Varying a minibinder against a PhnB-like protein

The starting design was a helical minibinder of 67 residues, modelled with its second and third helices against a PhnB-like domain-containing protein from Bacteroidota.

Target sequence: MATVNPYLYFNGNCEDAFKFYAAAFRKEITYMERYKDVPKTDRQIFKEPDNKIMHATLPISEETSLMGADHAEAYKESNAFCKFSLIIHTETKEETDRLFNELSEDGEVKVPVGLTFWGAYYGQCIDKFGISWKITSRSNT

Starting design: SNEERLDEMQETLDRVIVLAEQSGNEYRNILADRMQDRLDYLRESGTSDQIAEVLSRFKQILERFAQ

In silico complex, binder last:
Amino acid sequence: MATVNPYLYFNGNCEDAFKFYAAAFRKEITYMERYKDVPKTDRQIFKEPDNKIMHATLPISEETSLMGADHAEAYKESNAFCKFSLIIHTETKEETDRLFNELSEDGEVKVPVGLTFWGAYYGQCIDKFGISWKITSRSNT
Amino acid sequence: SNEERLDEMQETLDRVIVLAEQSGNEYRNILADRMQDRLDYLRESGTSDQIAEVLSRFKQILERFAQ
């Protein structure tokens, strides 16, 4: 069965973003490589500054990870109008509350977390790095 | 021409992708993915000098992965 992992582009703040996500998801970053640490022959294909992130991986579950890089050109092409959101299915209402509060900090709340008219416990926000999140619990308890 | 160089760059990268997958090496697979990002940008916005330089680098990477 195929899996899907989001690949997120940043304009210089990928490291800050991934540290923020690691704290919010209570997971550890398993891969983070700067452009300066790439072998010299490989490094020359990239234009980004030495101290920026060539690639980062933050596992979220056994089959899913957040991935990303500092890639100014791709970041600018994605523009400010997000065409998709990342959805998080948590195990408990309490986890949904905690994660929503952390991800929405200094961001924008689109739908306040709570019980929806269709019976889900749900919230939607844009975080301070511009990523759109939907967070929901599997059970309405 | 730049179009021919970009096509050659893609052919080179396709071989790099196969070798990276066969190696099982995490860095090599990451590099191949980012090489595709670089090629996609150059196809849209690359100068002739950038295209020529990066094609040369792609060939060097392929040679190294093939060893």

Helix 2 supplied most of the interface. Its Tyr27, Ile30, Leu31 and Arg34 lay across a patch containing the target's Asp42, Phe46 and Met54, while its Asp37 and Arg38 reached target Tyr9 and Glu73, respectively. From helix 3, Arg57, Phe58 and Ile61 gathered around target Ile45, and Arg64 formed a salt bridge with target Asp42.

Every structure and binding outcome here was predicted, and none was measured. Each candidate was built on the running best and compared with it.

1. Under Q50E and R57L, the predicted affinity moved upward. In helix 3, Leu57 gave up the arginine's hydrogen bond to target Gln44 but still rested against that residue and Ile45, while binder position 50 lost a faint contact with target Lys47. Leucine may have suited the nonpolar Ile45 better, although the effects of the two substitutions were not separated. Both were carried forward.

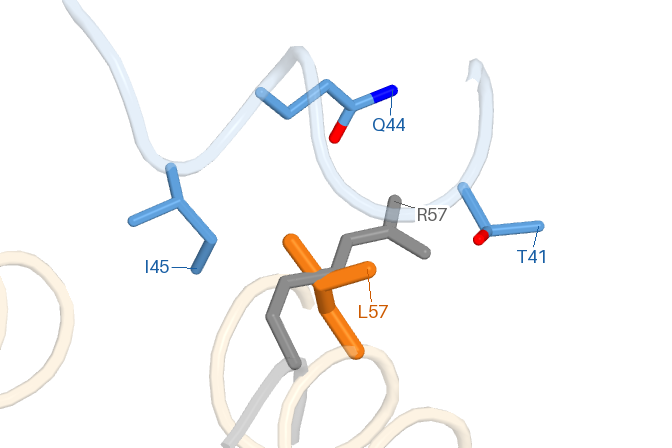
R57L beside target Thr41, Gln44 and Ile45, with the old side chain in gray, the new one in orange and target residues in blue. Only one of the repeated predictions is pictured each time, with dashes for its possible hydrogen bonds; only those that persist from model to model count as bonds in the text.

2. Relative to the running best, L31I and R64E made the modelled interaction weaker. Binder Leu31 had touched target Asp42, Ile45 and Phe46, and binder Arg64 had paired with Asp42. The candidate could not be placed reliably, so repulsion between the new glutamate and that aspartate remained only a possible explanation. Neither substitution was kept.

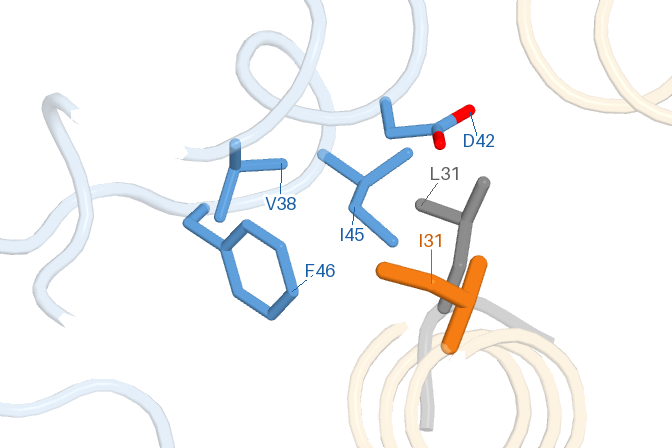
L31I with target Val38, Asp42, Ile45 and Phe46.

3. Taken on its own, I61V appeared to favor binding in the prediction. The helix 3 isoleucine had leaned on target Ile45, whereas valine, one carbon smaller, only grazed it and Asp42. Elsewhere, binder Arg34 shifted from target His71 to Met54 and Ala69, and binder Asp37 moved its hydrogen bond from target His71 to Tyr9. Less bulk may have let helix 2 settle differently. Val61 joined the running best.

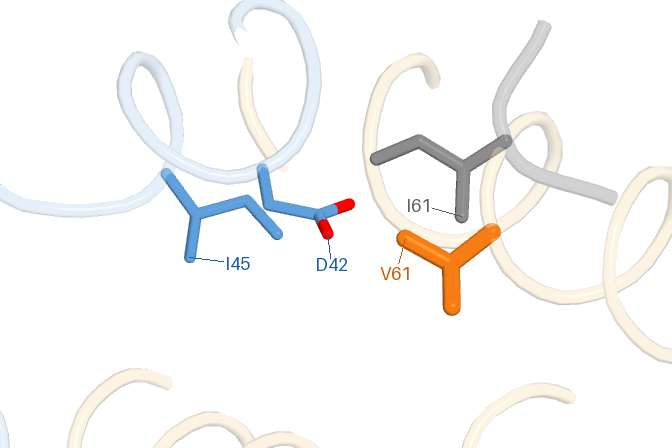
I61V beside target Asp42 and Ile45.

4. Under Y27E and L31G, the computed affinity fell steeply, and the pair was dropped. Binder Tyr27 had covered target Glu33, Val38 and Pro39 and hydrogen-bonded to Asp42, which binder Leu31 also touched. No dependable pose emerged. Plausibly, glutamate was unwelcome among acidic neighbors, while glycine removed packing surface and loosened helix 2.

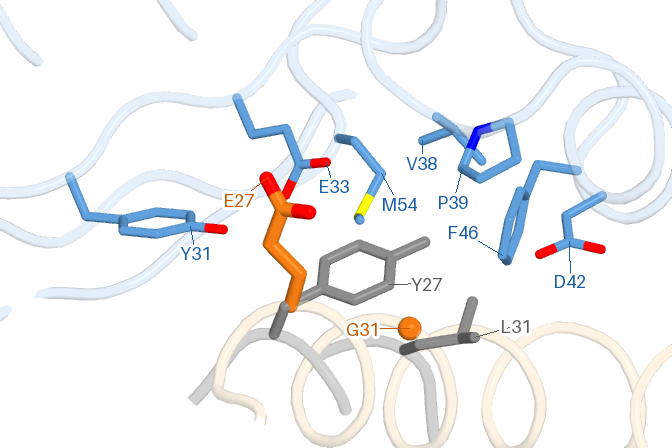
Y27E and L31G with target Glu33, Val38, Pro39, Asp42 and Phe46.

5. Compared with the running best, I30K and R34F made the predicted interaction far weaker. Binder Ile30 had sat against target Tyr31, Met54 and His55, and binder Arg34 had hydrogen-bonded to target Tyr35 and the Met54 backbone. Phenylalanine cannot make those bonds, and lysine brought charge to a packing position. Either could have hurt, but the placement was too uncertain to tell, and both were discarded.

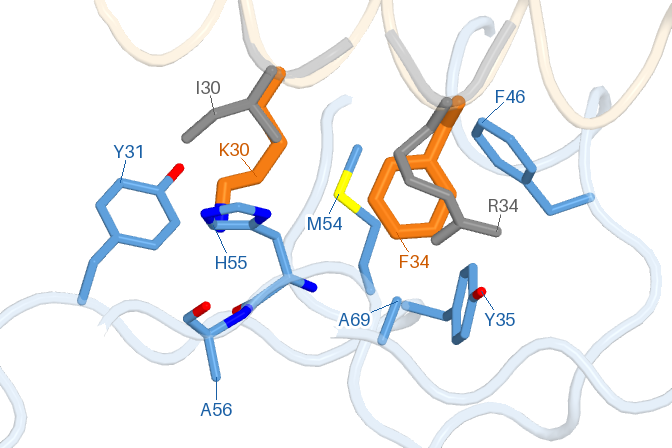
I30K and R34F laid onto the earlier design's pose, near target Tyr31, Tyr35, Phe46, Met54 and His55.

6. Taken together, M35E and Q60L appeared to disfavor binding strongly in the model, and were not retained. Met35 in helix 2 had contacted target Ile45, while Gln60 in helix 3 had just brushed target Thr41. Putting a carboxylate against isoleucine may have been costly, though there was no trustworthy pose to confirm it.

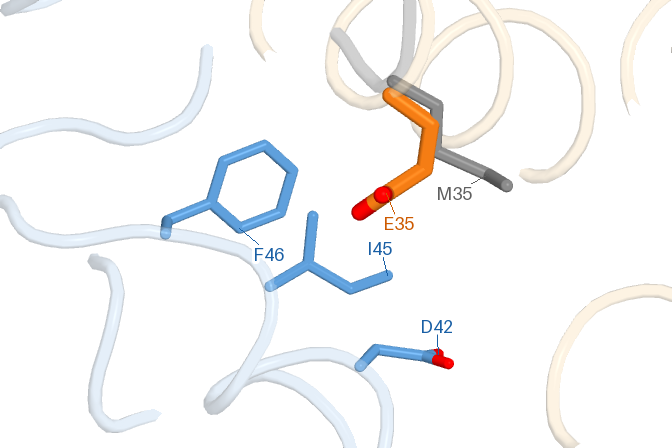
M35E laid onto the earlier design's pose, near target Asp42, Ile45 and Phe46.

7. Under V61Y, the expected affinity dropped sharply. Binder Val61 had only skimmed target Asp42 and Ile45, and with tyrosine the binder found no convincing placement. Since valine had also outperformed isoleucine, the likeliest reading was that this spot had little room for a large ring. Valine stayed.

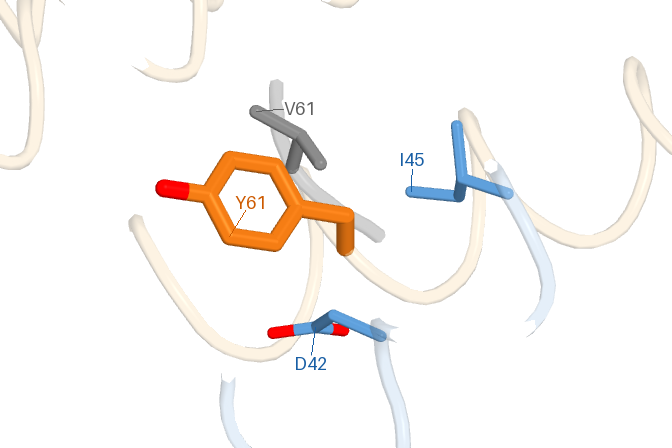
V61Y beside target Asp42 and Ile45.

8. Relative to the running best, I30A and D33I made the predicted interaction much stronger. In helix 2, Ala30 kept contact with target His55 but let go of Tyr31 and Met54. Binder Ile33 reached target Tyr7, where the aspartate had lacked a lasting partner. Hydrogen bonds also appeared from binder Glu26 to target Thr57 and from binder Arg34 to the backbone of target Asp70. Trimming one position and adding nonpolar surface a turn away may have seated the helix better. Both were carried forward.

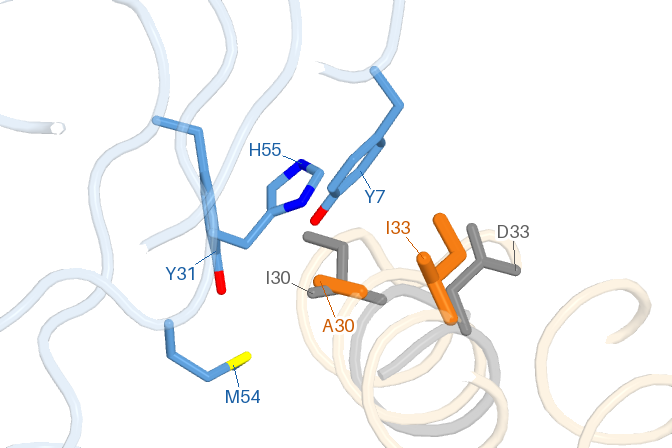
I30A and D33I with target Tyr7, Tyr31, Met54 and His55.

9. As a pair, R38F and L57R were predicted to disfavor binding heavily, and were set aside. Binder Phe38 still touched target Ile45 and Lys47, but lost the arginine's hydrogen bond to the Ile45 backbone and its salt bridge with Glu73. Binder Arg57 met target Gln44 and Ile45, as leucine had. The cost could have come from the ring at 38, the return of charge at 57, or both.

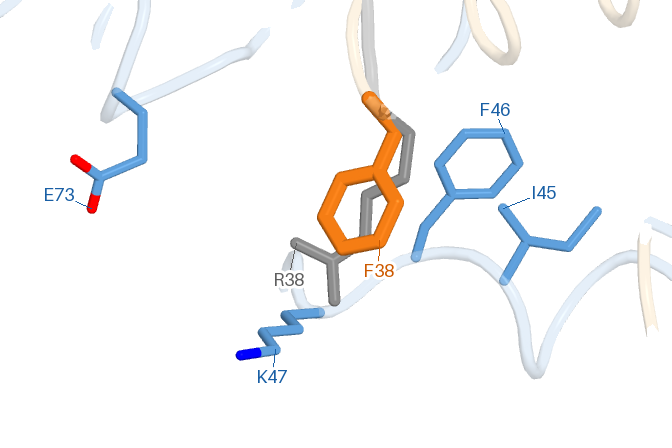
R38F with target Ile45, Phe46, Lys47 and Glu73.

10. Under E26V and V61H, the modelled affinity moved far downward. Binder Val26 stayed against target Tyr31 but could not keep the hydrogen bond to Thr57. Binder His61 gained a hydrogen bond to target Asp42, which did not rescue the candidate. Crowding at 61 would fit the earlier results, but the loss at 26 may also have mattered. Neither was kept.

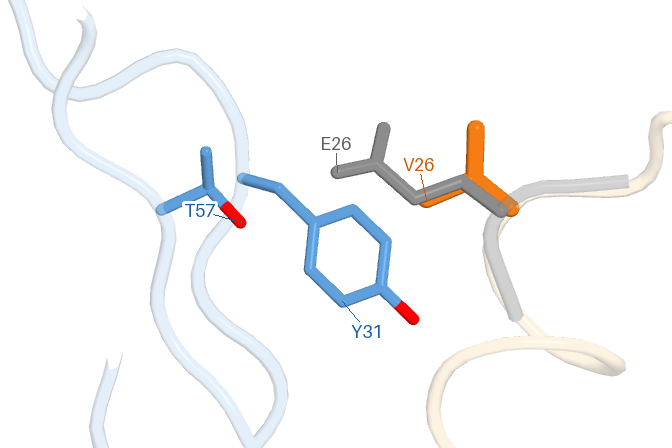
E26V beside target Tyr31 and Thr57.

11. Against the running best, R34T and R38Y made the computed interaction much weaker, and were rejected. Binder Thr34 retained some packing but lacked the arginine's hydrogen bonds to target Tyr35 and the backbones of Met54 and Asp70. Binder Tyr38 lay on target Ile45 and Phe46 without the former backbone bond or salt bridge. Packing apparently could not replace what the long, polar side chains had supplied.

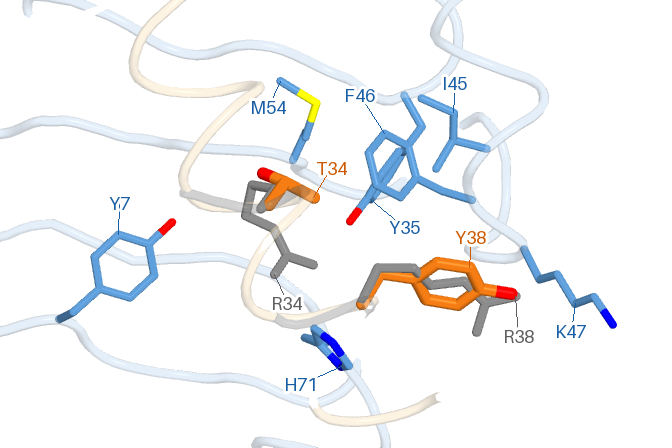
R34T and R38Y with target Tyr35, Ile45, Phe46, Lys47, Met54 and His71.

12. Taken on its own, R64T appeared binding-neutral in the prediction. Threonine gave up the salt bridge to target Asp42 and found no stable partner, while binder Gln60 came to rest on target Thr41. The bridge near the end of helix 3 thus seemed dispensable, as ion pairs open to water often are. The running best kept Arg64.

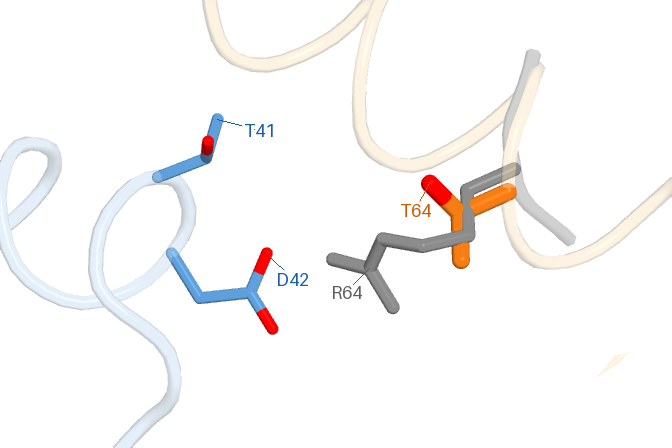
R64T beside target Thr41 and Asp42.

13. Under D49E and R64K, the predicted affinity hardly moved. Binder Lys64 preserved the salt bridge with target Asp42 and added a hydrogen bond to Thr41, while binder position 49 made no persistent contact in either form. Both substitutions conserved charge, which may explain the flat result. Neither was adopted.

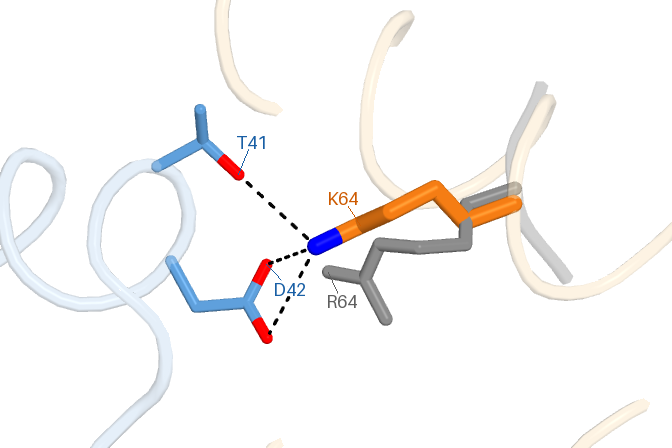
R64K beside target Thr41 and Asp42.

14. Relative to the running best, L31I and M35F made the modelled interaction weaker, and were left behind. Both helix 2 residues touched more of the target, with Ile31 adding target Val38 and Met54, and Phe35 pressing on target Asp42, Ile45 and Phe46. However, binder Glu26 lost its bond to target Thr57, and binder Tyr27 left target Glu33. The extra local packing may have displaced the start of the helix.

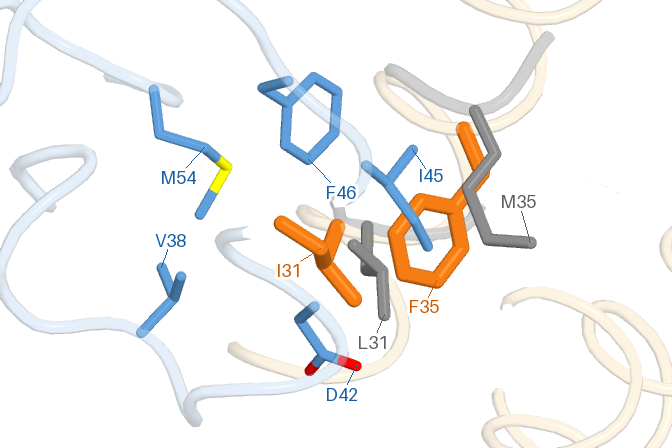
L31I and M35F with target Val38, Asp42, Ile45, Phe46 and Met54.

15. By itself, R38E appeared neutral for predicted binding. Binder Glu38 still touched target Ile45 but lost the bond to its backbone and the salt bridge with target Glu73. The arginine had also sat close to the positive charge of target Lys47, so relief of that repulsion may have offset the losses. Arg38 remained in the running best.

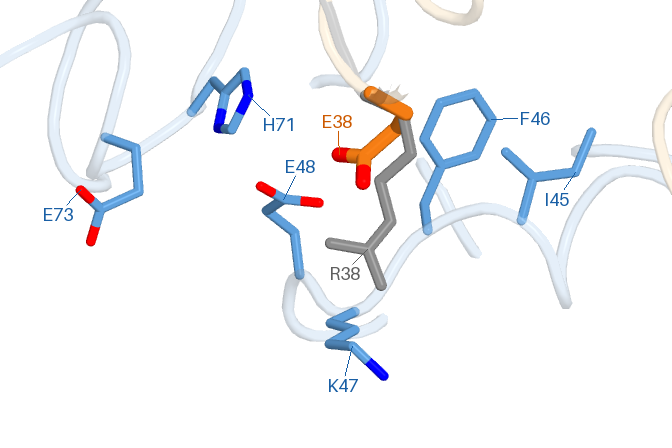
R38E with target Ile45, Lys47, Glu48, His71 and Glu73.

16. Under A30V and M35G, the expected affinity fell a long way. Binder Val30 regained contact with target Tyr31 and Met54, but binder Glu26 lost target Thr57, and binder Tyr27 lost target Val38 and Met54. Binder position 35 was only lightly engaged before and after. Bulk at 30 may have propped helix 2 away, or glycine may have destabilized it. Both were dropped.

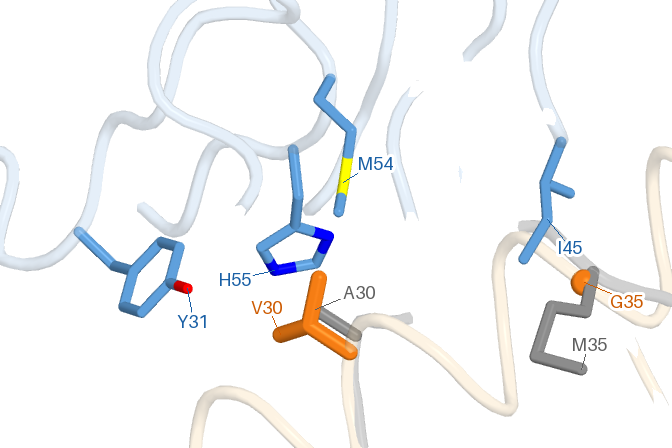
A30V and M35G with target Tyr31, Ile45, Met54 and His55.

17. Compared with the running best, Y41F made the predicted interaction neither clearly stronger nor weaker. Either ring at this helix 2 position lay against target Glu73, suggesting that the hydroxyl contributed little. Tyrosine was retained.

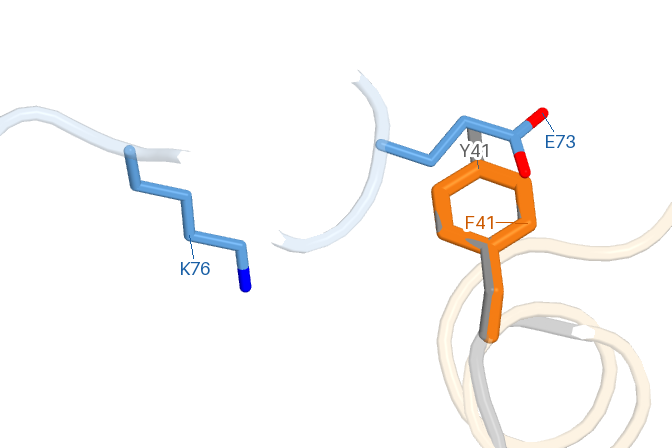
Y41F beside target Glu73 and Lys76.

18. Taken together, Y27L and L57T appeared to disfavor binding strongly in the model, and were not kept. Binder Tyr27 had spanned target Glu33, Val38, Pro39 and Met54 and bonded to Asp42, while binder Leu57 had covered target Gln44 and Ile45. The new pose was unreliable, but leucine lacks tyrosine's reach and hydroxyl, and threonine offers less nonpolar surface than leucine, so both sites may have suffered.

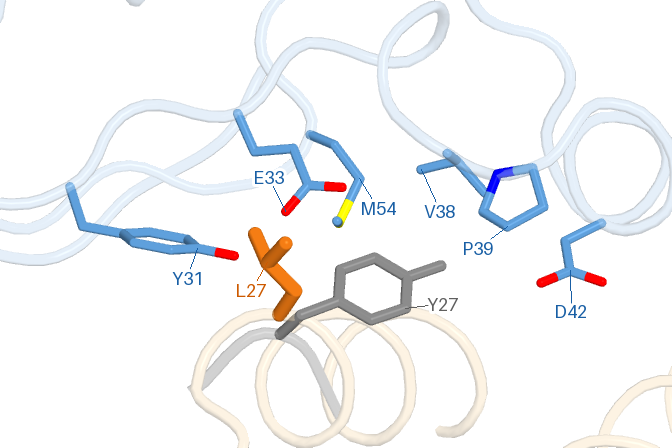
Y27L with target Glu33, Val38, Pro39, Asp42 and Met54.

The overall best was candidate 8, which carried I30A, D33I, Q50E, R57L and I61V. Its interface was modelled with confidence, and its predicted binding was far better than that of the start.

Final design: SNEERLDEMQETLDRVIVLAEQSGNEYRNALAIRMQDRLDYLRESGTSDEIAEVLSLFKQVLERFAQ

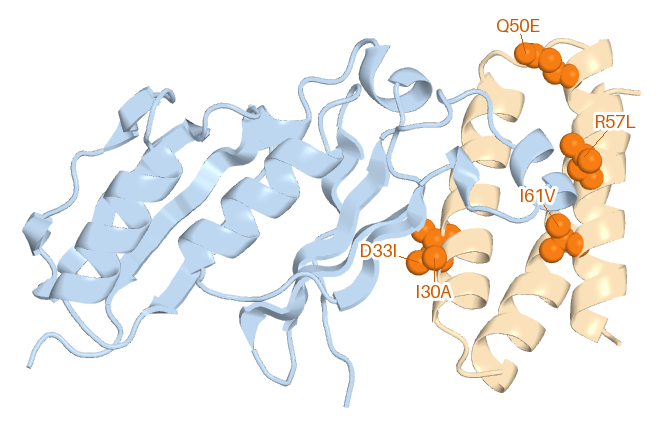
The whole final complex, with the target in pale blue, the binder in pale orange and side chains that differ from the start as orange spheres.

The predictions favored an interface carried by binder helix 2. They preferred tyrosine at 27, combining broad packing with a hydrogen bond to target Asp42, and arginine at 34, reaching target Tyr35 and nearby backbone. Around these, they favored a hydrogen-bonding glutamate at 26, leucine at 31, methionine at 35, and a small residue at 30 together with a nonpolar one at 33 facing target Tyr7. All of these preferences came from paired substitutions, so their individual weights remained uncertain.

On binder helix 3, the predictions favored a compact valine at 61 and, less certainly, leucine at 57 against target Ile45. Other binder positions were more forgiving: 64 accepted threonine or lysine, 41 accepted phenylalanine, and 38 accepted glutamate. The models argued against bulk at 61 and against combinations that put glycine in helix 2, acids at 27 or 35, or aromatic rings at 34, 35 or 38. Added contacts were not enough to raise predicted affinity when the binder's Glu26 and Tyr27 lost part of their hold on the target.